Mutations in a minibinder against a CDI immunity protein

The surface that this binder covers is made of three neighboring pieces: a helix that offers a phenylalanine and a run of small residues, a polar loop leading into that helix, and a strand edge where a second exposed phenylalanine sits beside acidic residues. It belongs to a CDI immunity protein domain-containing protein from Pseudomonadota, a family whose members protect bacteria from toxins delivered by neighboring cells. The binder is a 92-residue minibinder. The structures and the changes in binding reported here were all predicted by computation; none was measured.

Target sequence: MDFAITLENRLFPVQAFFNAMPARSFLEALKNVAKGIGAGFNDAVCEFPDELDEDEEKFTGVKFYIFNEELIVSNADFVMHLKDVCRLYTQTNPDDSARVKQALDDVISKLDVKQRA
Starting design: MKLLAEIKIDDDDDSIAVPVAEDYDVYLYKGKVYVWNTKERSVIAALQKDGSIIIKDGNEPKEVTLKELKELGKKSENFEVAYEIIKEVKSQ

This is the structural model for those sequences.
């Protein structure tokens, strides 16, 4: 699925990231997110605090870049949107349903620990 | 680009993809207009709040005038579509 929409907040950088992602990359990207590892597709980038170098400004949550826009969303908001993207992906890739569910559960576990820290 | 006649601009609302032509969507975000190529999966141009126009030129954004964008559109479908969209939005 090349496309994700949310109606709750101004989330263009988040929507652009998932829209830029090829469907064949989704499961691998989801597994990497469970390890705190982001991704980049064209000019859309998702970055986690775990990836910061020592000289980079620290942030909490999940950071998205697109064009000249930057947006940081909370871990809770990110998971809420990721669930919607997983649902859309599974609709067009039903054979991956069990793998997507497991990877999503791993992301939820990883990011909930991050929120408490 | 008559599809833009019903575009609502609201700084506080969600990004909404508006299909404007085959392979092109418009995203409204923070009072800005982003032109998206669905086949390339990337932003090709943006109209800023102050009326300035930014395009993707290689890896870096570049500011252009509407006239410059029109000239670029003679050699690029991306910029031809971006020109028509941005011209239409500015005429509103």
């Amino acid at each position: 699925m090349d496309f994700a929409i949310t109606l709750e907040n101004r989330l263009f950088p988040v929507q652009a990231f998932f829209n830029a992602m090829p469907a064949r990359s989704f499961l691998e990207a989801l597994k990497n997110v469970a390890k705190g590892i982001g991704a980049g597709f064209n000019d859309a980038v998702c970055e986690f605090p775990d990836e910061l170098d020592e000289d980079e400004e620290k942030f909490t949550g999940v950071k998205f870049y697109i064009f000249n826009e930057e947006l940081i969303v909370s871990n809770a908001d990110f998971v809420m949107h990721l669930k919607d993207v997983c649902r859309l992906y599974t609709q067009t890739n039903p054979d991956d349903s069990a793998r997507v569910k497991q990877a999503l559960d791993d992301v939820i576990s990883k990011l909930d620990v991050k929120q408490r820290a | 680009m008559k599809l833009l006649a019903e575009i609502k601009i609201d700084d506080d609302d969600d990004s909404i993809a508006v299909p404007v032509a085959e392979d092109y969507d418009v995203y409204l975000y923070k009072g800005k207009v982003y032109v998206w190529n669905t086949k390339e999966r990337s932003v090709i141009a943006a109209l800023q709040k102050d009326g300035s126009i930014i395009i993707k030129d290689g890896n870096e954004p570049k500011e252009v005038t509407l006239k410059e964008l029109k000239e670029l559109g003679k050699k690029s479908e991306n910029f031809e579509v971006a020109y028509e969209i941005i011209k239409e939005v500015k005429s509103q």

In the starting design's modelled complex, the binder's Y29 and Y34 lay against the target's F12, and W36 covered A16, N19 and A20 further along the same helix. V43, A46 and I54 rested on the target's F67. At the edges, the binder's K32 formed a salt bridge with the target's E69, and R41 formed one with D2. In the loop, the side chain of S15 hydrogen-bonded the backbone of F12. Mutations were tried one trial after another, each on the best design so far, called the parent here.

The first trial made W to I at position 36, on the binder's third strand. Owing to this mutation, the complex was predicted to weaken by a wide margin, and the parent was kept. W36 had been lying across the target's A16, N19 and A20. With I36 the model no longer settled on a trustworthy placement, so the new contacts cannot be read. A likely reason is size: isoleucine is much smaller than tryptophan and has no flat ring to spread over those short side chains.

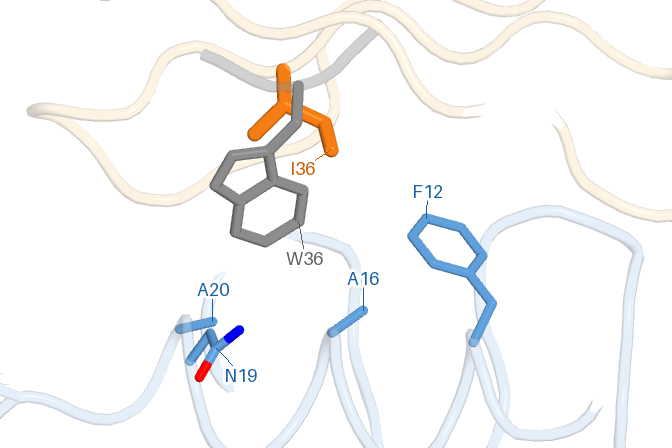
W to I at position 36, with the old side chain in gray, the new one in orange and the target's F12, A16, N19 and A20 in blue. These views use one predicted model apiece and draw its polar contacts as dashes; the discussion ignores those that don't recur across predictions.

The second trial combined Y to F at position 29, Y to E at position 34 and I to F at position 55. With all three installed, the binder was predicted to prove a far inferior one, and the parent stayed. Y29 had touched the target's R10, F12, P13 and E69; Y34 had covered F12, F67 and E69 and hydrogen-bonded N68 and E69; I55 had only grazed F67. The variant's pose was too uncertain to compare. The three mutations cannot be separated, though E34 would put a negative charge near the target's own E69, which may have contributed.

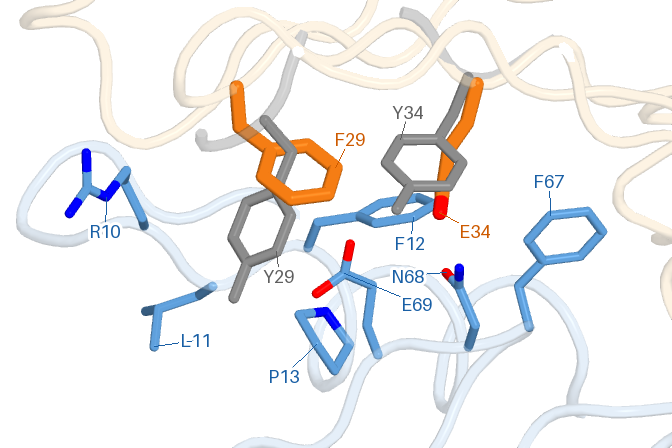
Y to F at position 29 and Y to E at position 34, with the variant laid onto the earlier design's pose and the target's R10, L11, F12, P13, F67, N68 and E69 drawn.

The third trial brought I to K at position 9, A to S at position 46 and P to R at position 61. For this target, the set was predicted to be favorable, and it became the new parent. K9, like I9 before it, had no steady contact with the target, and S46 stayed against F67 as A46 had. R61 was the visible change: P61 had touched nothing steadily, while the arginine lay on F67. Elsewhere, the binder's Q48 gained a hydrogen bond to N68. Arginine's longer side chain probably explains the new reach to F67, but the gain belongs to the set.

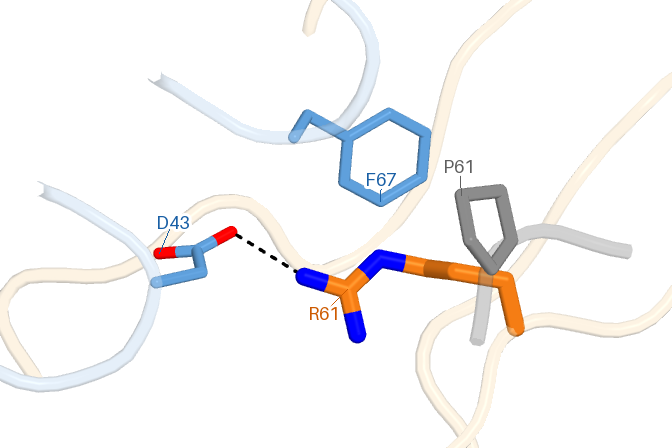
P to R at position 61, with the target's D43 and F67 drawn.

The fourth trial was a single mutation, D to Q at position 10, in the binder's loop. Once it was made, the binder was expected to grip the target more loosely than the parent did, so it was dropped. Neither D10 nor Q10 had a steady contact with the target, and the contacts do not explain the loss. The mutation did remove a negative charge, which may matter at longer range.

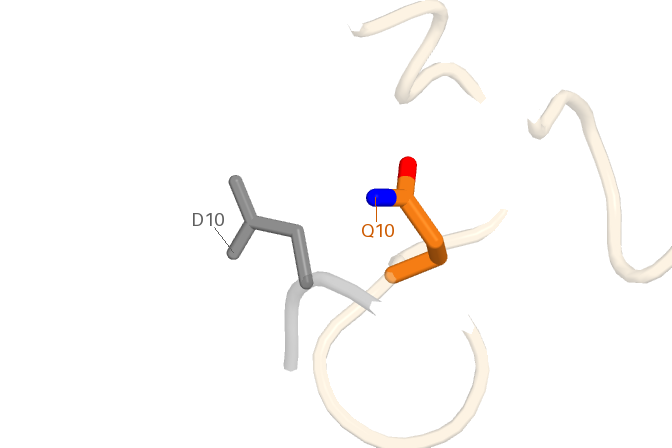
D to Q at position 10, with the old binder laid onto the new pose and no target residue close enough to be drawn.

The fifth trial returned to the same position with D to E at position 10. Carrying it, the modelled complex with the target appeared more stable than the parent, and E10 was carried forward. Where D10 had touched nothing, E10 rested on the target's N9. The backbone of K8 also gained a hydrogen bond to N9, and K32 now lay against E69, while K30 lost its salt bridge with that same E69. Glutamate keeps the negative charge and is one carbon longer, which probably let it reach N9.

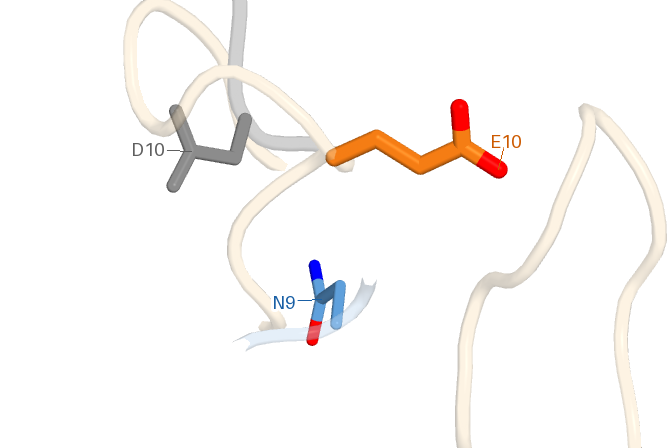
D to E at position 10, with the old binder laid onto the new pose and the target's N9 drawn.

The sixth trial joined E to K at position 6, A to P at position 17 and D to N at position 25. The binding outcome for the set, with the parent as the point of comparison, was a predicted gain, and all three were kept. Positions 6 and 25 had no steady target contact before or after. P17 came lightly against T6, L7, N9 and Q15, where A17 had touched nothing. Nearby, the binder's D14 gained a salt bridge with the target's R10, though it also sat close to the like-charged E8, and S15 gained a backbone-to-backbone hydrogen bond with N9. The K8 and E10 contacts with N9 were lost. Proline stiffens a chain, so P17 may have helped to hold this loop in place, but the trial does not isolate it.

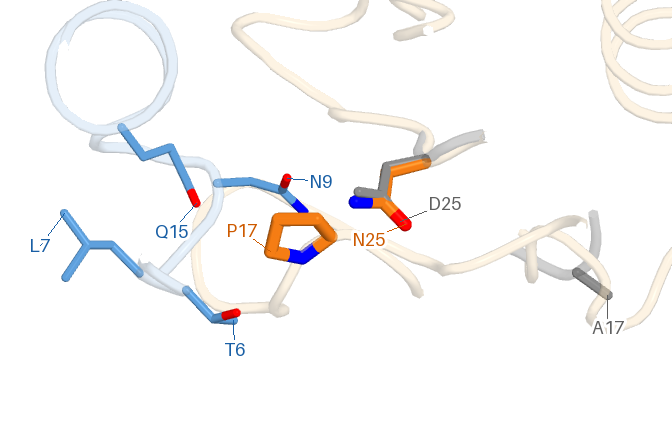
A to P at position 17 and D to N at position 25, with the old binder laid onto the new pose and the target's T6, L7, N9 and Q15 drawn.

The seventh trial paired P to T at position 17 with V to I at position 43. Owing to the pair, the complex was predicted to weaken greatly, and the parent was retained. I43 still lay against the target's I66 and F67, just as V43 had. T17 kept only a light touch on Q15. The D14 salt bridge with R10 and the S15 backbone bond with N9 both disappeared, while K56 came to rest on D43. Losing proline's stiffness is a plausible cause, although I43 cannot be cleared.

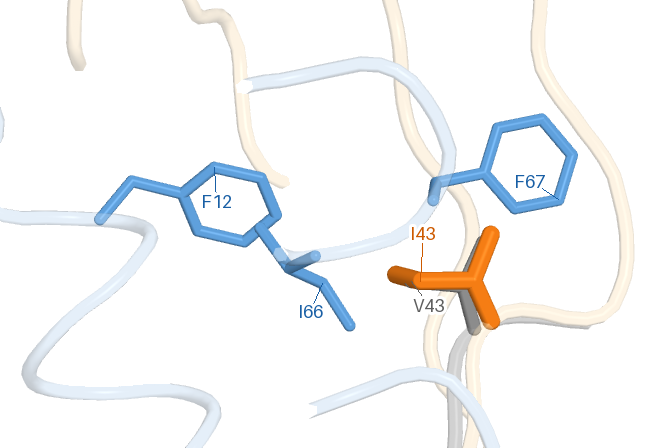
V to I at position 43, with the target's F12, I66 and F67 drawn.

The eighth trial made D to E at position 13 and K to Y at position 56. With both installed, the binder was predicted to prove a superior one, and it became the parent. E13 kept everything D13 had: backbone-to-backbone hydrogen bonds with N9 and R10, and contact with R10. At position 56, a salt bridge between K56 and the target's D43 gave way to tyrosine lying on F67. Some contacts were lost: the I16 backbone bond to N9, K32 against E69, and V43 against I66. An aromatic ring is a natural partner for F67, which may account for part of the gain, but the two mutations were not tested apart.

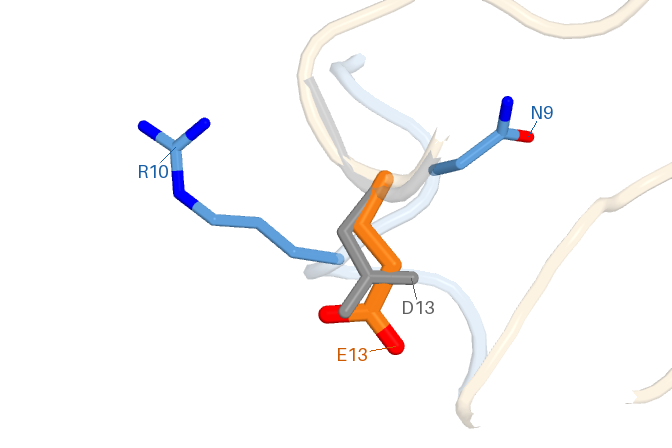
D to E at position 13, with the target's N9 and R10 drawn.

The ninth trial was L to I at position 28, on the binder's second strand. For this target, it was predicted to have no real effect, and the parent was left as it was. The backbone of residue 28 hydrogen-bonded the target's N9 before and after, and the binder's S42 gained a contact with N42. Since the bond comes from the backbone and the two side chains are similar in size and greasiness, little change is understandable.

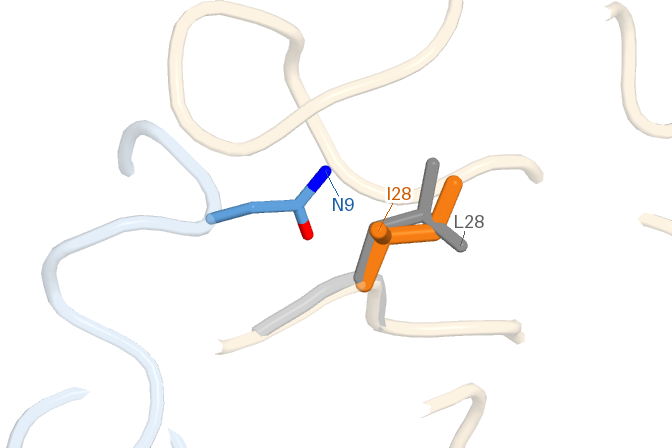
L to I at position 28, with the target's N9 drawn.

The tenth trial combined E to K at position 13 and K to I at position 30. Once they were made, the binder was expected to grip the target more loosely than the parent did, so neither was kept. K13 lost the backbone bonds with N9 and R10 and only brushed E8 and R10. Position 30 went from a light touch on E69 and E70 to one on E69 alone. Around N9, the backbone bonds from D12 and S15 were lost, while the S15 side chain and the I16 backbone gained bonds. Lysine beside the target's R10 sets like charges together, a probable contributor.

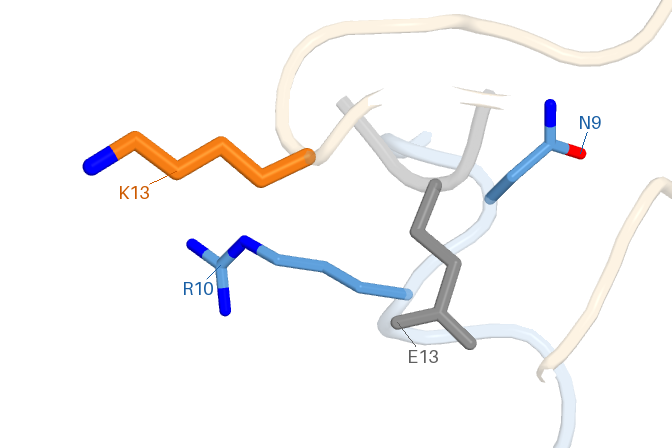
E to K at position 13, with the target's N9 and R10 drawn.

The eleventh trial was a lone S to N at position 15. Carrying it, the modelled complex appeared far less stable than the parent, which was kept. In the parent, the backbone of S15 hydrogen-bonded N9. The variant gave no pose reliable enough to show what replaced this. Asparagine is bulkier than serine, and the close approach of the loop here may leave it too little room.

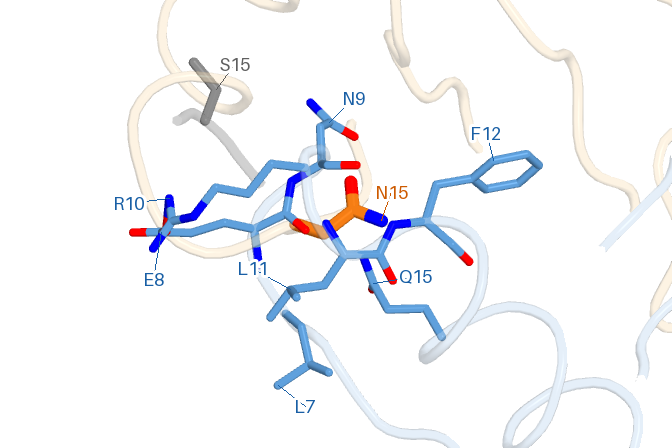
S to N at position 15, with the variant laid onto the earlier design's pose and the target's L7, E8, N9, R10, L11, F12 and Q15 drawn.

The twelfth trial was Y to F at position 34, again alone. The binding outcome, with the parent as the point of comparison, was predicted to be a wash, and the parent stayed. F34 lost the hydrogen bond to the target's E69 but still covered F12, F67 and E69, and K32 gained a contact with E69. The aromatic ring, which both residues share, seems to matter more here than the hydroxyl.

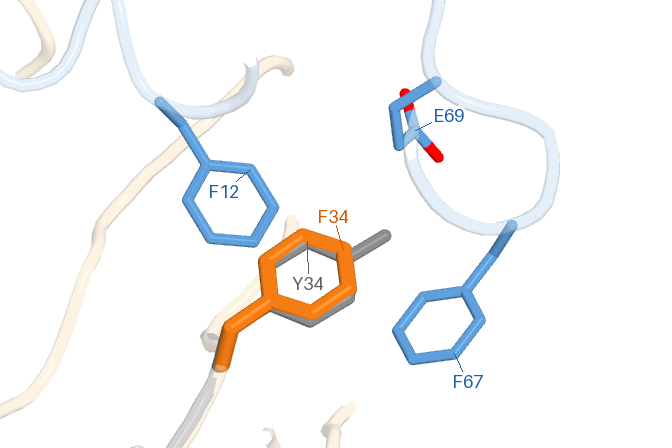
Y to F at position 34, with the target's F12, F67 and E69 drawn.

The thirteenth trial joined E to N at position 13, S to V at position 15 and L to I at position 28. Owing to the three together, the complex was predicted to weaken severely, and the parent was kept. N13 and V15 held the same contacts as the residues they replaced. The losses lay elsewhere: the backbone bonds from D12 and residue 28 to N9, and the Y27 hydrogen bond to N19. I28 had been neutral alone, so suspicion falls on N13, which gives up the negative charge facing R10, or on the bulkier V15, or on the combination.

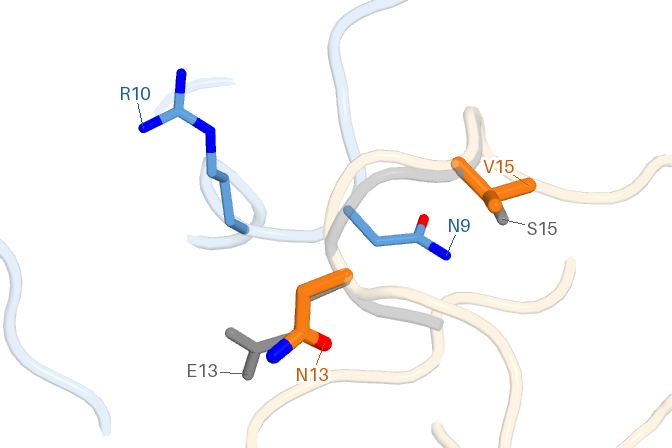
E to N at position 13 and S to V at position 15, with the target's N9 and R10 drawn.

The fourteenth trial repeated E to N at position 13 and S to V at position 15, now with R to I at position 61. With these installed, the binder was predicted to prove a far inferior one, and the parent remained. The model gave no dependable pose, so only the old contacts can be described: E13 and S15 at N9 and R10, and R61 along F67. The pair shared with the previous trial is the simplest suspect, but I61 also gives up arginine's reach.

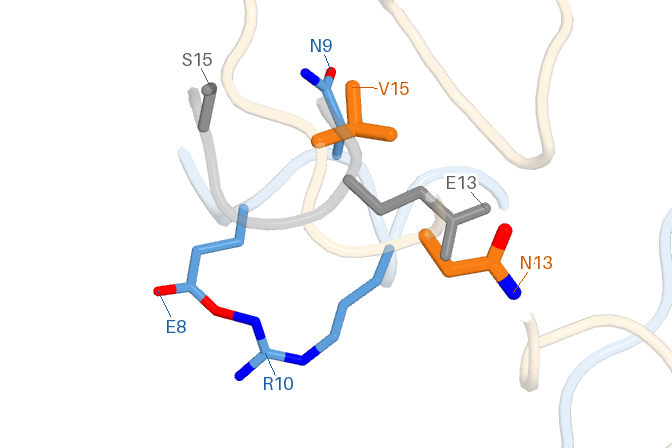
E to N at position 13 and S to V at position 15, with the variant laid onto the earlier design's pose and the target's E8, N9 and R10 drawn.

The fifteenth trial was Y to K at position 29, on its own. For this target, it was predicted to be strongly unfavorable, and it was not kept. Y29 had been lying among the target's R10, F12, P13 and E69; with K29 the placement became unreliable. Lysine has no ring to set against F12 and P13, and it brings a positive charge near R10, so a loss is unsurprising.

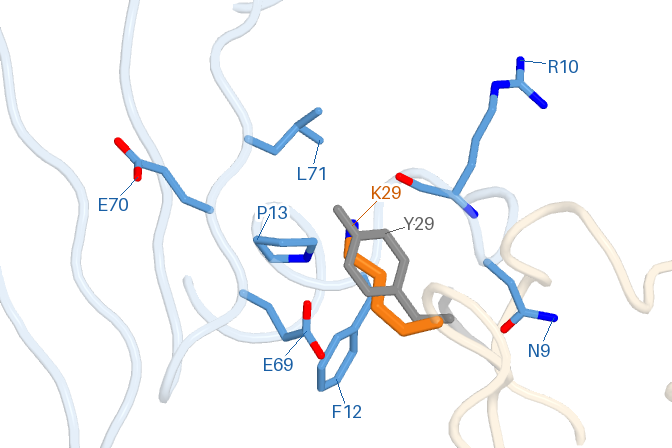
Y to K at position 29, with the variant laid onto the earlier design's pose and the target's N9, R10, F12, P13, E69, E70 and L71 drawn.

The sixteenth trial made E to S at position 13, E to R at position 40 and R to E at position 61. Once they were made, the binder was expected to hold the target more loosely than the parent did, and the parent stayed. S13 still touched R10 but lost its backbone bonds with N9 and R10. R40 kept the backbone bond to N42, and E61 merely skimmed F67. New bonds from S15 and I16 to N9, and from K32 to N68, did not make up for this in the prediction; the D12 backbone bond to N9 was lost. Removing the negative charge opposite R10 may be part of the cause, but the trial does not separate the three.

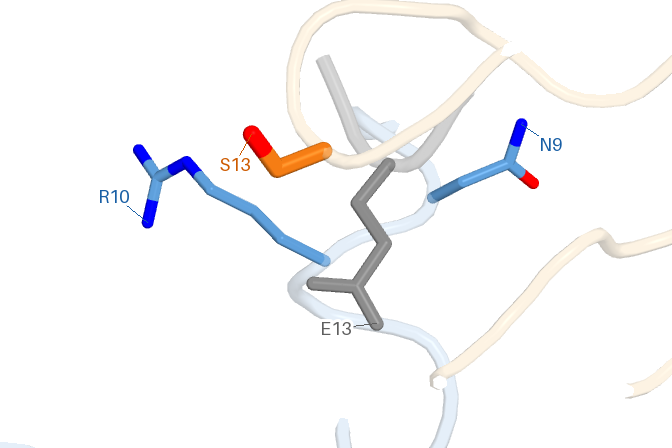
E to S at position 13, with the target's N9 and R10 drawn.

The seventeenth trial combined D to K at position 14, Y to R at position 34 and Y to F at position 56. Carrying them, the modelled complex appeared far less stable than the parent, which was retained. D14 had bridged to R10, Y34 had covered F12, F67 and E69, and Y56 had lain on F67; the variant's own contacts could not be read with confidence. K14 would replace an attraction to R10 with a repulsion, a likely contributor among three untested apart.

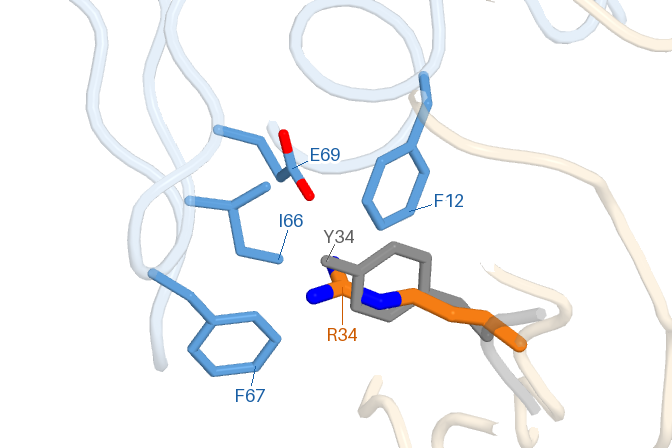
Y to R at position 34, with the variant laid onto the earlier design's pose and the target's F12, I66, F67 and E69 drawn.

The best design overall was therefore the one reached in the eighth trial. It carries K6, K9, E10, E13, P17, N25, S46, Y56 and R61, and it is predicted to bind far better than the starting design.

Final design: MKLLAKIKKEDDEDSIPVPVAEDYNVYLYKGKVYVWNTKERSVIASLQKDGSIIIYDGNERKEVTLKELKELGKKSENFEVAYEIIKEVKSQ

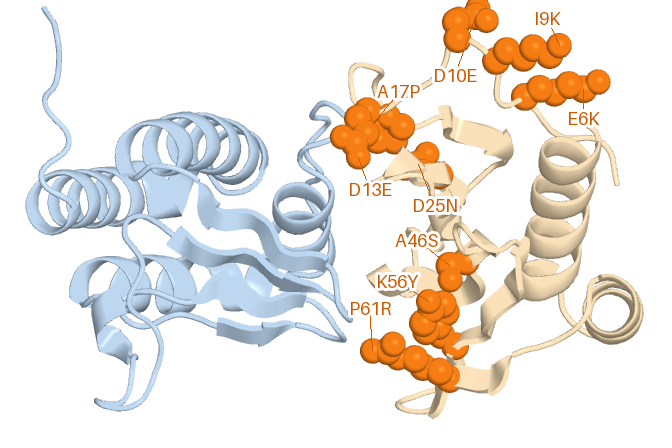
The whole final complex, with the target in pale blue, the binder in pale orange and the side chains that differ from the start as orange spheres.

Taken together, the predictions favor a binder that sets aromatic rings against the target's helix. Position 36 wants tryptophan over A16, N19 and A20; isoleucine alone was costly. Position 29 wants a ring near F12 and P13, since lysine alone was costly, while phenylalanine there was tried only in company and remains an open question. At position 34, tyrosine and phenylalanine were predicted equal, and the charged replacements, glutamate and arginine, appeared only in losing sets.

The loop facing N9 and R10 favors acidic residues and close backbone contact. Aspartate and glutamate both served at position 13, while lysine, asparagine and serine there all came in losing sets. Aspartate at position 14 pairs with R10. At position 10, glutamate was favored over aspartate and glutamine was disfavored, for reasons the contacts only partly show. Position 15 wants a small serine: asparagine failed alone, and valine failed twice in company. Proline at position 17 arrived with a gain and left with a loss, but never by itself.

Around F67, the predictions favor tyrosine at position 56 and the long arginine at position 61, though each came in with other mutations. The binder's K32 and R41, which pair with the target's E69 and D2, were never varied; opposite charge makes them sensible to keep. What to avoid is positive charge beside R10, shrinking the aromatic residues over the helix, and added bulk at position 15.